# Nanobody mutants against L-dopachrome isomerase

Target, L-dopachrome isomerase from Psoroptidia: MPLLQIFTNISRQEIPKNFGPTLASVLIGSLRNKPIESISIQITSDQYISLGSNDDEPSAIVYLRSIGSMDLDDNRKTVRSVTDFIHSKIGIKTDNIRMVLQNHSIDTIGKGGILACDSLK

Starting nanobody (numbered sequentially, not by an antibody scheme): EVQLQASGGGLVQPGGSLRLSCAASGIISSIYRTSWYRQAPGKQREVVATIFRYGNTNYQDSVEGRFTISRDMAKNTVYLQMNSLKPEDTAVYFCNARLSGRGGKEYWGQGTQVTVSS

Predicted starting complex, target first:
């Protein structure tokens, strides 16, 4: 159950229609065995962001939390794909897109009041 | 303050070409992106093409491959090259710029009419 959060200083009006669903389709290209229905995407716009001493350039900070599909080769593909997508669709310079990937165990993520470890039964 | 001057519209036959120009003046260094919008009679205004500060571009599906957005940095002008024009491309075309930074303000140029008639 991947959770992708994007925080950006870009205006909400600049986020294209279907940005989230389209990005979910990109993510299943590198998140092995993750159905698109399991992907959640949150975008928080109009944020204050500073990157070093600069606080006025278009920027994004991205967190991806997932169970598995996060070995080194997976992460190389995911970082490139997500970065390129954000740059292409909302015009943020790739150096201004910072991404954190966090691998979770099945006992630390829940859906519908049930942990992932309990839903396999 | 940013001022946008759109020009280059006209009447063409199907299959023809036009080049629209959007000249920007004023405090333009903070422009984050410039877009061309169009509005056909009785329809909502829709984005057609966008060029971002860093040079990357986006297109509406119906025009991709036929229209090209570009920028001349020396003239502060954004162009929309429209090839293989179709009657459904008939609309008033507007350029629009959004500034970066807090509260990123949006500016509109006056429309220019494009008519594609068989």
């Amino acid at each position: 159950m991947p959770l992708l959060q994007i925080f950006t200083n870009i205006s909400r009006q600049e986020i294209p229609k279907n940005f989230g669903p389209t990005l979910a389709s990109v993510l299943i290209g590198s998140l092995r065995n993750k159905p698109i229905e399991s992907i959640s995407i949150q975008i928080t716009s109009d944020q204050y962001i500073s990157l070093g001493s600069n606080d006025d350039e278009p920027s994004a900070i991205v967190y991806l939390r997932s169970i598995g599909s996060m070995d080194l080769d997976d992460n190389r593909k995911t970082v490139r794909s997500v970065t390129d997508f954000i740059h292409s669709k909302i015009g943020i310079k790739t150096d201004n897109i910072r991404m954190v990937l966090q691998n979770h165990s099945i006992d630390t993520i829940g859906k519908g009041g049930i942990l992932a470890c309990d839903s396999l039964k | 303050e940013v001022q946008l001057q759109a020009s280059g519209g006209g009447l063409v036959q199907p299959g023809g070409s036009l080049r629209l120009s959007c000249a920007a003046s004023g405090i333009i260094s903070s422009i984050y992106r410039t877009s061309w919008y169009r509005q056909a009679p009785g329809k909502q205004r829709e984005v057609v093409a966008t060029i971002f500060r860093y040079g990357n571009t986006n297109y509406q599906d119906s025009v991709e491959g036929r229209f090209t957005i570009s920028r001349d940095m020396a003239k502060n002008t954004v162009y929309l090259q429209m090839n293989s024009l179709k009657p459904e491309d008939t609309a008033v075309y507007f350029c629009n710029a959004r500034l970066s930074g807090r509260g990123g303000k949006e500016y509109w140029g006056q429309g220019t009419q494009v008519t594609v008639s068989s």

Every structure and outcome here is a computed prediction, not a laboratory measurement.

## 1. Tyr32→Asp

The binder's Tyr32, in CDR1, rests against target Ile10, Glu14, Pro58 and Ile90 and hydrogen-bonds to the Ile90 backbone. If you make Tyr32→Asp, predicted binding goes down sharply, and the starting design remains the baseline.

The mutant cannot be placed reliably on the target. Aspartate probably leaves a largely nonpolar patch uncovered while bringing a negative charge near target Glu14.

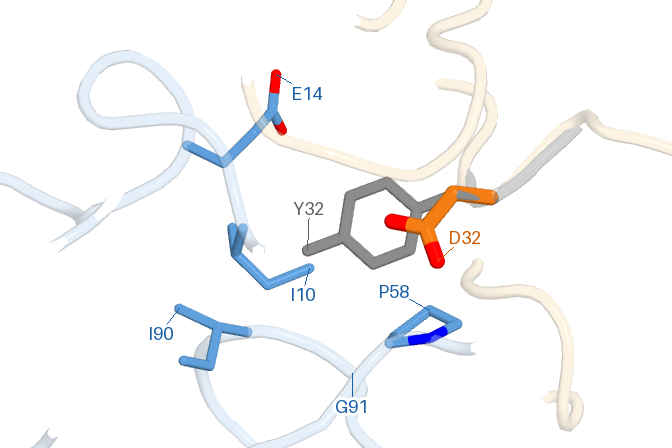
Tyr32→Asp overlaid on the baseline pose, with the old side chain in gray, the new one in orange, and target Ile10, Glu14, Pro58 and Ile90 in blue. Throughout, dashed lines are the polar contacts of just the one model drawn; the text goes by what most predictions agree on, which may be fewer bonds.

## 2. Phe52→Tyr/Asn56→Pro

In the binder's CDR2, Phe52 lies against target Ile90 and Gly91, while Asn56 touches target His87 and hydrogen-bonds to its backbone. Introduced together, these mutations are a large improvement for predicted binding, and the mutant becomes the baseline.

Tyr52 keeps the ring's contacts and also meets target Lys89, hydrogen-bonding to its backbone. Pro56 gives up a hydrogen bond but sits against both His87 and Ser88 of the target. Wider coverage of this helix end or a stiffer loop could explain the gain; this mutant alone cannot separate the two mutations.

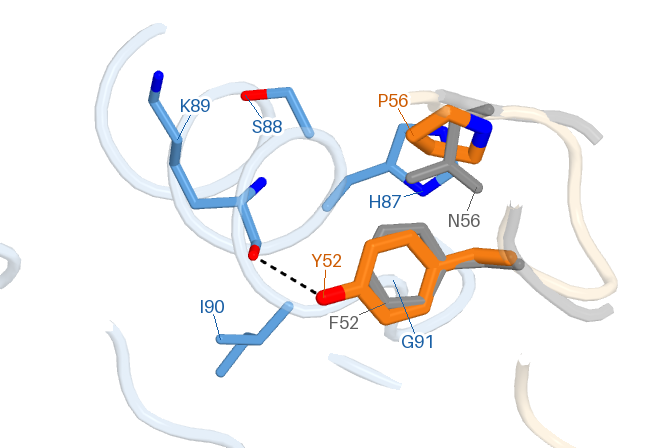
Phe52→Tyr/Asn56→Pro beside the target stretch from His87 to Gly91.

## 3. Arg33→Asp

The binder's Arg33, in CDR1, forms a salt bridge with target Glu14. The prediction for Arg33→Asp is strongly affinity-reducing, so the baseline keeps arginine.

No dependable bound arrangement emerges. Reversing the charge likely turns an attraction to Glu14 into a repulsion.

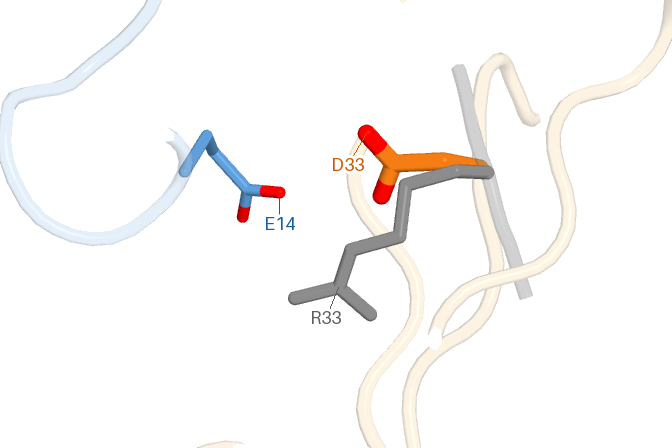
Arg33→Asp with target Glu14.

## 4. Tyr54→Leu

The binder's Tyr54, in CDR2, leans on target Lys93. As a result of Tyr54→Leu, predicted affinity decreases, and the mutation is dropped.

Leu54 touches target His87 as well as Lys93. Binder Asn58 gains a hydrogen bond to the target's Lys89 backbone, while binder Ser100 loses one to the target's Asp56 backbone. This mixed exchange does not clearly explain the decline.

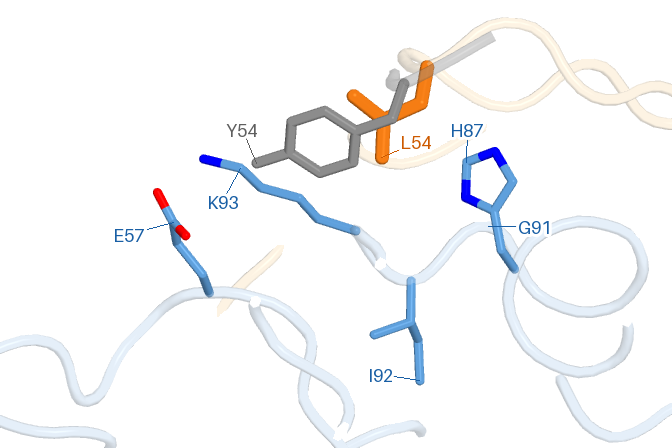
Tyr54→Leu among target Glu57, His87, Gly91, Ile92 and Lys93.

## 5. Tyr52→Asn

The binder's Tyr52 covers target Lys89, Ile90 and Gly91 and hydrogen-bonds to the Lys89 backbone. The computed verdict on Tyr52→Asn is a severely impaired binder, and the baseline stands.

The mutant's position on the target is uncertain. Asparagine can form hydrogen bonds, but it probably lacks the reach and broad surface needed to replace the ring.

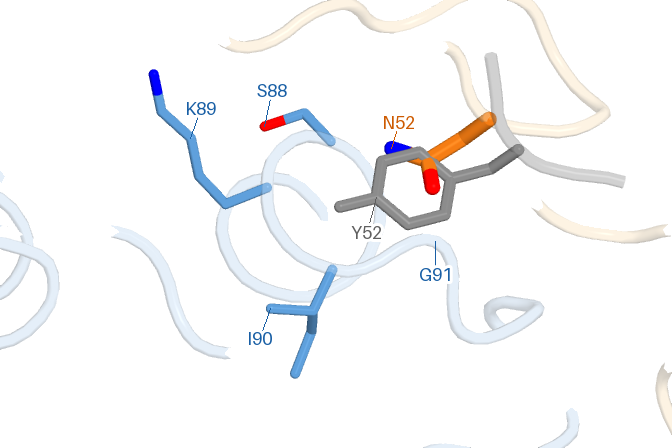
Tyr52→Asn next to target Ser88, Lys89, Ile90 and Gly91.

## 6. Tyr52→Val/Pro56→Ser

Binder Tyr52 spans target Lys89 to Gly91, and binder Pro56 meets the adjoining His87 and Ser88. If the binder takes on both mutations, its engagement with the target is expected to be greatly impaired. Neither is kept.

The prediction settles on no trustworthy complex. Valine offers less surface than tyrosine, and serine is more flexible than proline, so either change or both could be responsible.

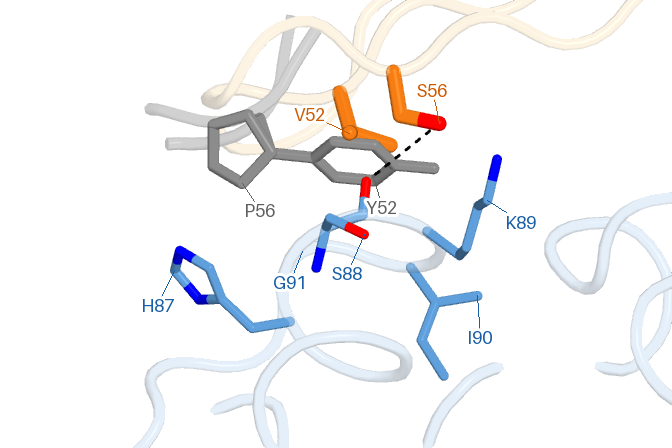
Tyr52→Val/Pro56→Ser along target residues His87 to Gly91.

## 7. Pro56→Gln

The ring of binder Pro56 sits against target His87 and Ser88. If you make Pro56→Gln, modelled binding goes down steeply, so proline stays.

Gln56 touches target His87 and hydrogen-bonds to both its backbone and its side chain. However, the Ser88 contact disappears, and binder Arg102 loses touch with target Tyr48. Proline's compact shape and restraint of the loop seem to matter more than added hydrogen bonds, which must compete with water.

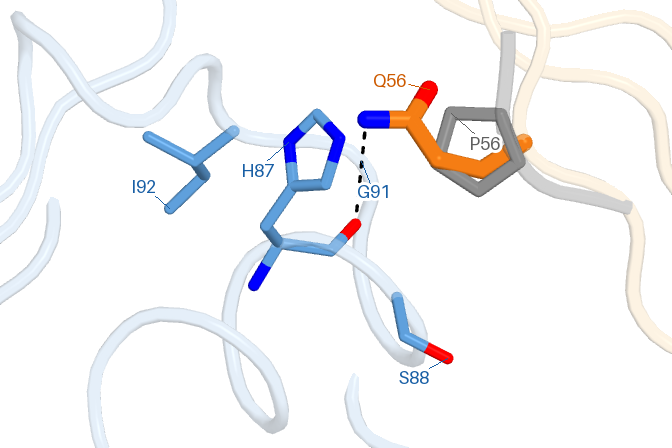
Pro56→Gln with target His87, Ser88, Gly91 and Ile92.

## 8. Tyr52→Trp/Arg102→Gly

Binder Tyr52 lies over target Lys89 to Gly91. Binder Arg102, in CDR3, contacts target Gln47 and Tyr48 and hydrogen-bonds to the Asp46 backbone. Introduced into the baseline, the pair is a major setback for predicted binding and is discarded.

Trp52 covers the same residues, with its hydrogen bond moved from the target's Lys89 backbone to that of Ile90. Gly102 makes no lasting contact. Binder Tyr32 loses its packing against target Ile90, and binder Pro56 and Asn58 lose their contacts with target Ser88. The larger ring may displace its neighbours, or CDR3 may miss the arginine's support.

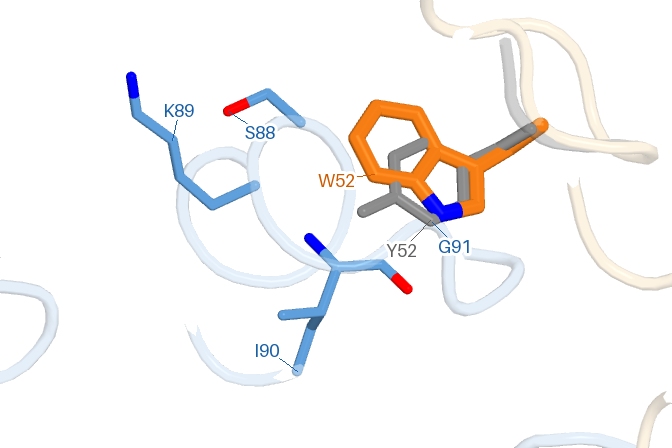
Tyr52→Trp beside target Ser88 to Gly91.

## 9. Tyr32→Asn/Gly101→Phe

Binder Tyr32 occupies the target patch of Ile10, Glu14, Pro58 and Ile90, and binder Gly101 shares a backbone-to-backbone hydrogen bond with target Asp56. The pair is predicted to be strongly affinity-reducing, leaving the baseline unchanged.

No well-defined binding mode is found. Asparagine may underfill the patch, and phenylalanine may crowd a close backbone approach, but their effects cannot be separated.

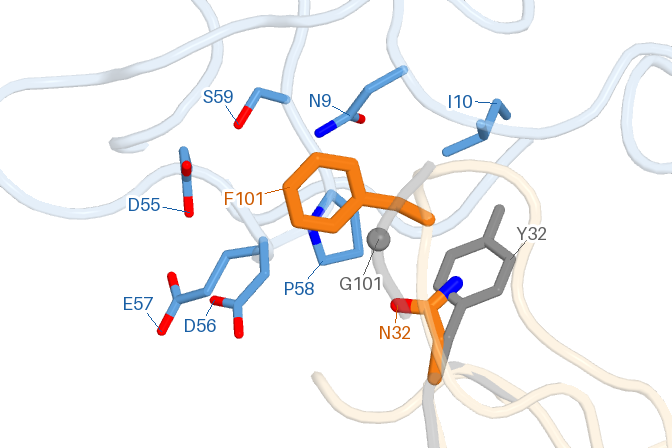
Tyr32→Asn/Gly101→Phe overlaid on the baseline pose, near target Asn9, Ile10 and Asp55 to Ser59.

## 10. Tyr54→Ser

Binder Tyr54 rests on target Lys93 without hydrogen-bonding to the target. As a result of Tyr54→Ser, predicted affinity increases, and this mutant becomes the baseline, with Tyr52 and Pro56 carried along.

Ser54 retains the Lys93 contact and adds a hydrogen bond to the backbone of target Gly91. Its short side chain probably puts a hydroxyl where tyrosine's is too far out to serve and leucine has none to offer.

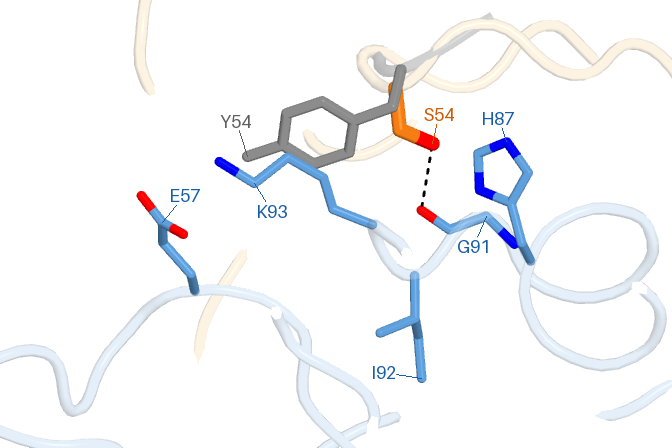
Tyr54→Ser among target Glu57, His87, Gly91, Ile92 and Lys93.

## 11. Ser54→Leu/Arg98→Glu

Binder Ser54 engages target Gly91 and Lys93. Binder Arg98, in CDR3, hydrogen-bonds to target Gln13 and lies against Glu14 in a salt bridge. The computed verdict on this double mutant is a much poorer binder, and it is not adopted.

Leu54 touches target His87 and Lys93 but lacks the Gly91 bond, while Glu98 places a negative charge against target Glu14. Other contacts shift: binder Gly101 trades target Asp56 for Ser11, and binder Ser100 leaves target Pro58. Charge repulsion is a plausible cause, although leucine at position 54 is also unfavorable in mutant 4.

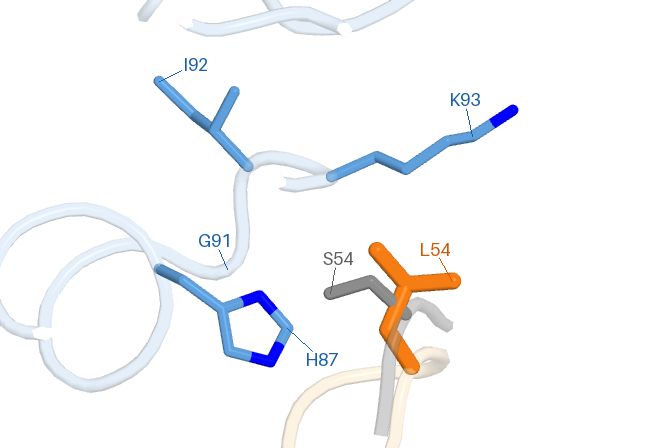
Ser54→Leu with target His87, Gly91, Ile92 and Lys93.

## 12. Arg53→Lys

The binder's Arg53, in CDR2, has no consistent contact with the target. If the binder takes on Arg53→Lys, its engagement is expected to be roughly preserved. The baseline retains arginine.

Lys53 likewise finds no regular partner, so exchanging one positive side chain for another here probably changes little.

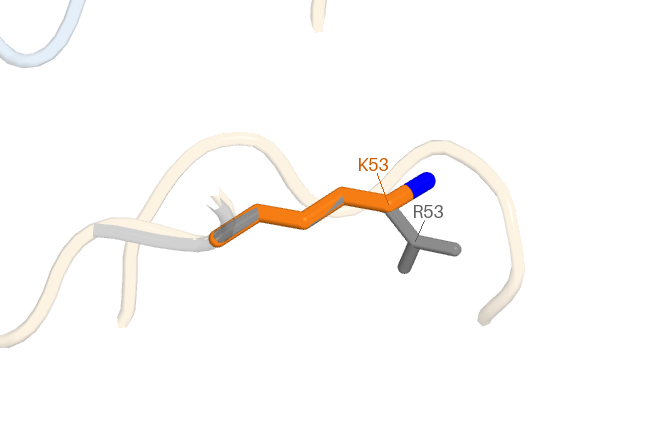
Arg53→Lys, with no target residue near enough to be drawn.

## 13. Tyr32→Trp

Binder Tyr32 touches target Ile10, Glu14, Pro58 and Ile90, with a hydrogen bond to the Ile90 backbone. If you make Tyr32→Trp, predicted binding goes down, and tyrosine is retained.

Trp32 still meets target Ile10, Glu14 and Pro58 but loses both interactions with Ile90, and binder Tyr52 no longer rests against target Lys89. An aromatic replacement seems to preserve part of the fit, which would explain a milder loss than with aspartate.

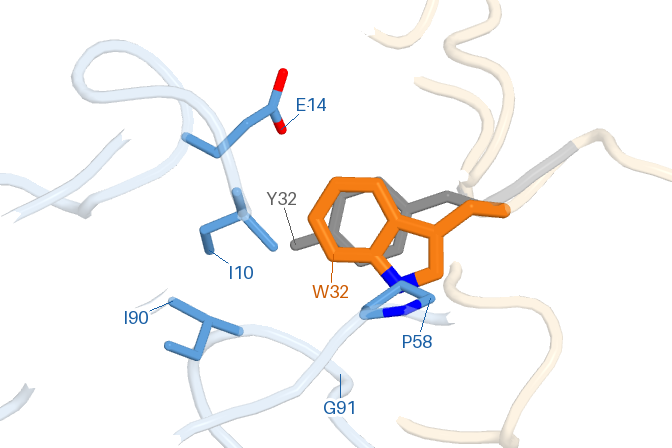
Tyr32→Trp amid target Ile10, Glu14, Pro58, Ile90 and Gly91.

## 14. Tyr52→Phe

Binder Tyr52 combines ring contact across target Lys89 to Gly91 with a hydrogen bond to the Lys89 backbone. Introduced into the baseline, Tyr52→Phe is an essentially neutral change for predicted binding, and Tyr52 stays.

Phe52 covers the same residues without the hydrogen bond, so the ring appears to matter more than the hydroxyl. This suggests that Pro56 supplies much of the gain in mutant 2, though the baseline now also carries Ser54.

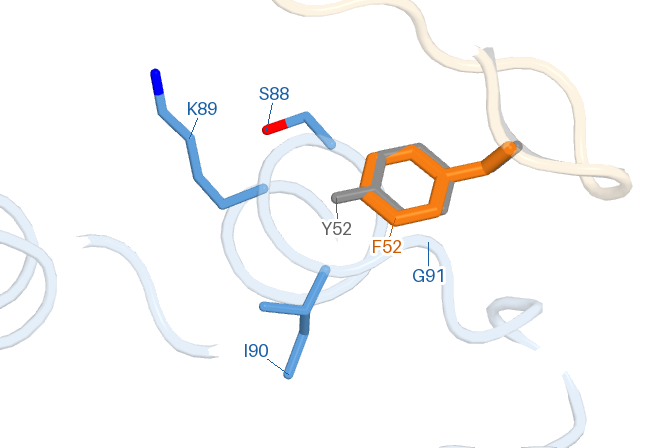
Tyr52→Phe next to target Ser88, Lys89, Ile90 and Gly91.

## 15. Tyr52→Arg

The ring of binder Tyr52 contacts target Lys89, Ile90 and Gly91. The prediction for Tyr52→Arg is strongly affinity-reducing, and the mutation is set aside.

The mutant has no reliable placement on the target. A flexible, charged chain is probably a poor substitute for an aromatic ring here, particularly near the target's positive Lys89 and Lys93.

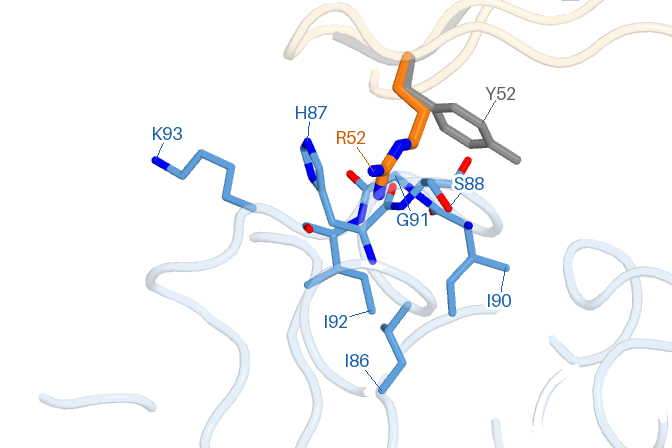
Tyr52→Arg overlaid on the baseline pose, near target His87, Ser88, Ile90, Gly91 and Lys93.

## 16. Arg33→Ser

Binder Arg33 pairs its positive charge with target Glu14. As a result of Arg33→Ser, computed affinity decreases greatly, so the baseline holds.

Ser33 makes no persistent contact. The hydrogen bonds from binder Arg98 to target Gln13 and from binder Gly101 to target Asp56 also disappear. Since a neutral replacement fares badly too, the salt bridge itself seems important, perhaps also for keeping CDR3 aligned.

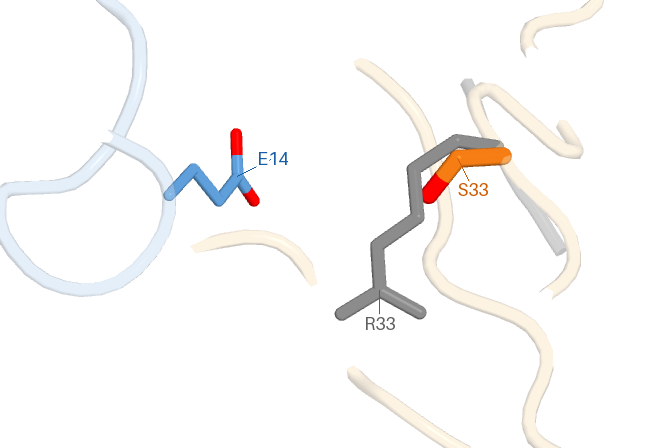
Arg33→Ser with target Glu14.

## 17. Tyr32→Arg/Gly101→Ser

Binder Tyr32 sits among target Ile10, Glu14, Pro58 and Ile90, while the backbone of binder Gly101 bonds to that of target Asp56. The computed verdict on this mutant is a heavily impaired binder, and neither mutation is carried forward.

Its bound geometry is unresolved. Arginine could in principle pair with target Glu14, but it likely suits the surrounding nonpolar surface poorly. Serine may also disturb a loop shape that glycine permits.

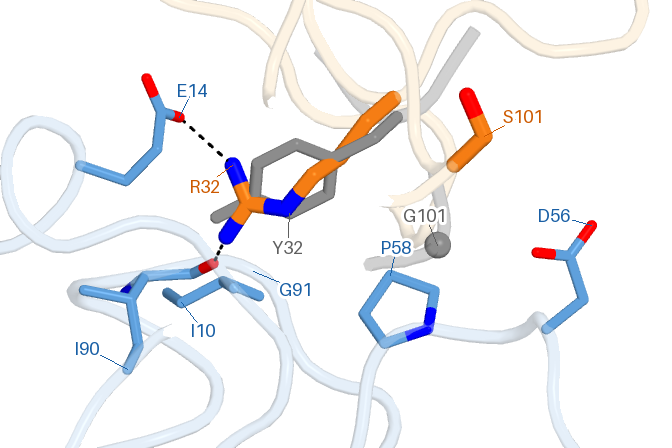
Tyr32→Arg/Gly101→Ser with target Ile10, Glu14, Asp56, Pro58 and Ile90.

## 18. Asn58→Met/Arg98→Val

Binder Asn58 hydrogen-bonds to the backbone of target Ser88, and binder Arg98 engages target Gln13 and Glu14. If the binder takes on both mutations, its engagement is expected to be impaired, so the baseline is kept.

Met58 only grazes target Ser88 and Lys89, Val98 just brushes target Glu14, and binder Gly101 loses its bond to target Asp56. Both nonpolar replacements appear to give up polar interactions for little packing, and their separate costs are unknown.

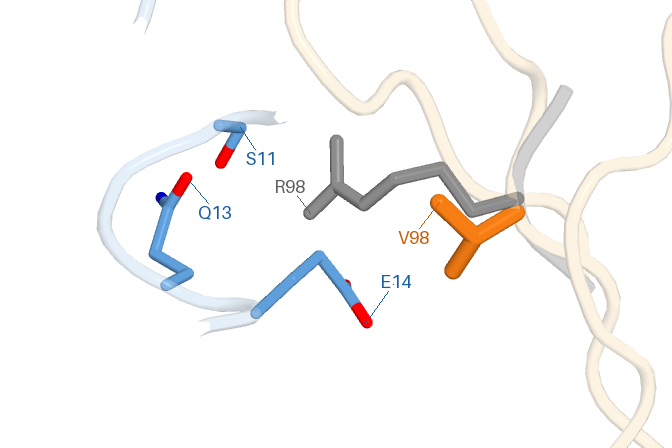
Arg98→Val near target Ser11, Gln13 and Glu14.

## The resulting design

The best design is mutant 10, which carries Phe52→Tyr/Tyr54→Ser/Asn56→Pro. It is predicted to bind far better than the starting nanobody, and its interface is modelled with confidence.

Final sequence: EVQLQASGGGLVQPGGSLRLSCAASGIISSIYRTSWYRQAPGKQREVVATIYRSGPTNYQDSVEGRFTISRDMAKNTVYLQMNSLKPEDTAVYFCNARLSGRGGKEYWGQGTQVTVSS

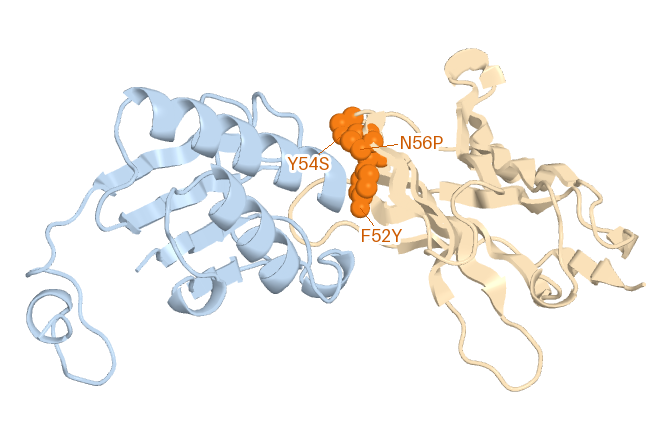
The whole final complex, with the target in pale blue, the binder in pale orange, and the changed side chains Tyr52, Ser54 and Pro56 as orange spheres.

## What this target wants from a binder

The predictions favor aromatic rings at binder positions 32 and 52, around target Ile90. At 32, tyrosine outperforms every alternative tried, including tryptophan. At 52, tyrosine and phenylalanine serve about equally, while asparagine and arginine fare badly. Valine and tryptophan at 52 appear only in unfavorable double mutants.

Elsewhere in CDR2, they favor proline at 56, against target His87 and Ser88, and a small hydroxyl-bearing serine at 54, within reach of the target's Gly91 backbone. Binder position 53 accepts either arginine or lysine.

Around target Glu14, they favor positive charge. The evidence is direct for binder Arg33, whereas support for binder Arg98, like that for Asn58, Gly101 and Arg102, comes only from double mutants.

The predictions argue against adding acidic residues near target Glu14, removing either aromatic ring, placing leucine at binder position 54, or trading Pro56 for glutamine's extra hydrogen bonds.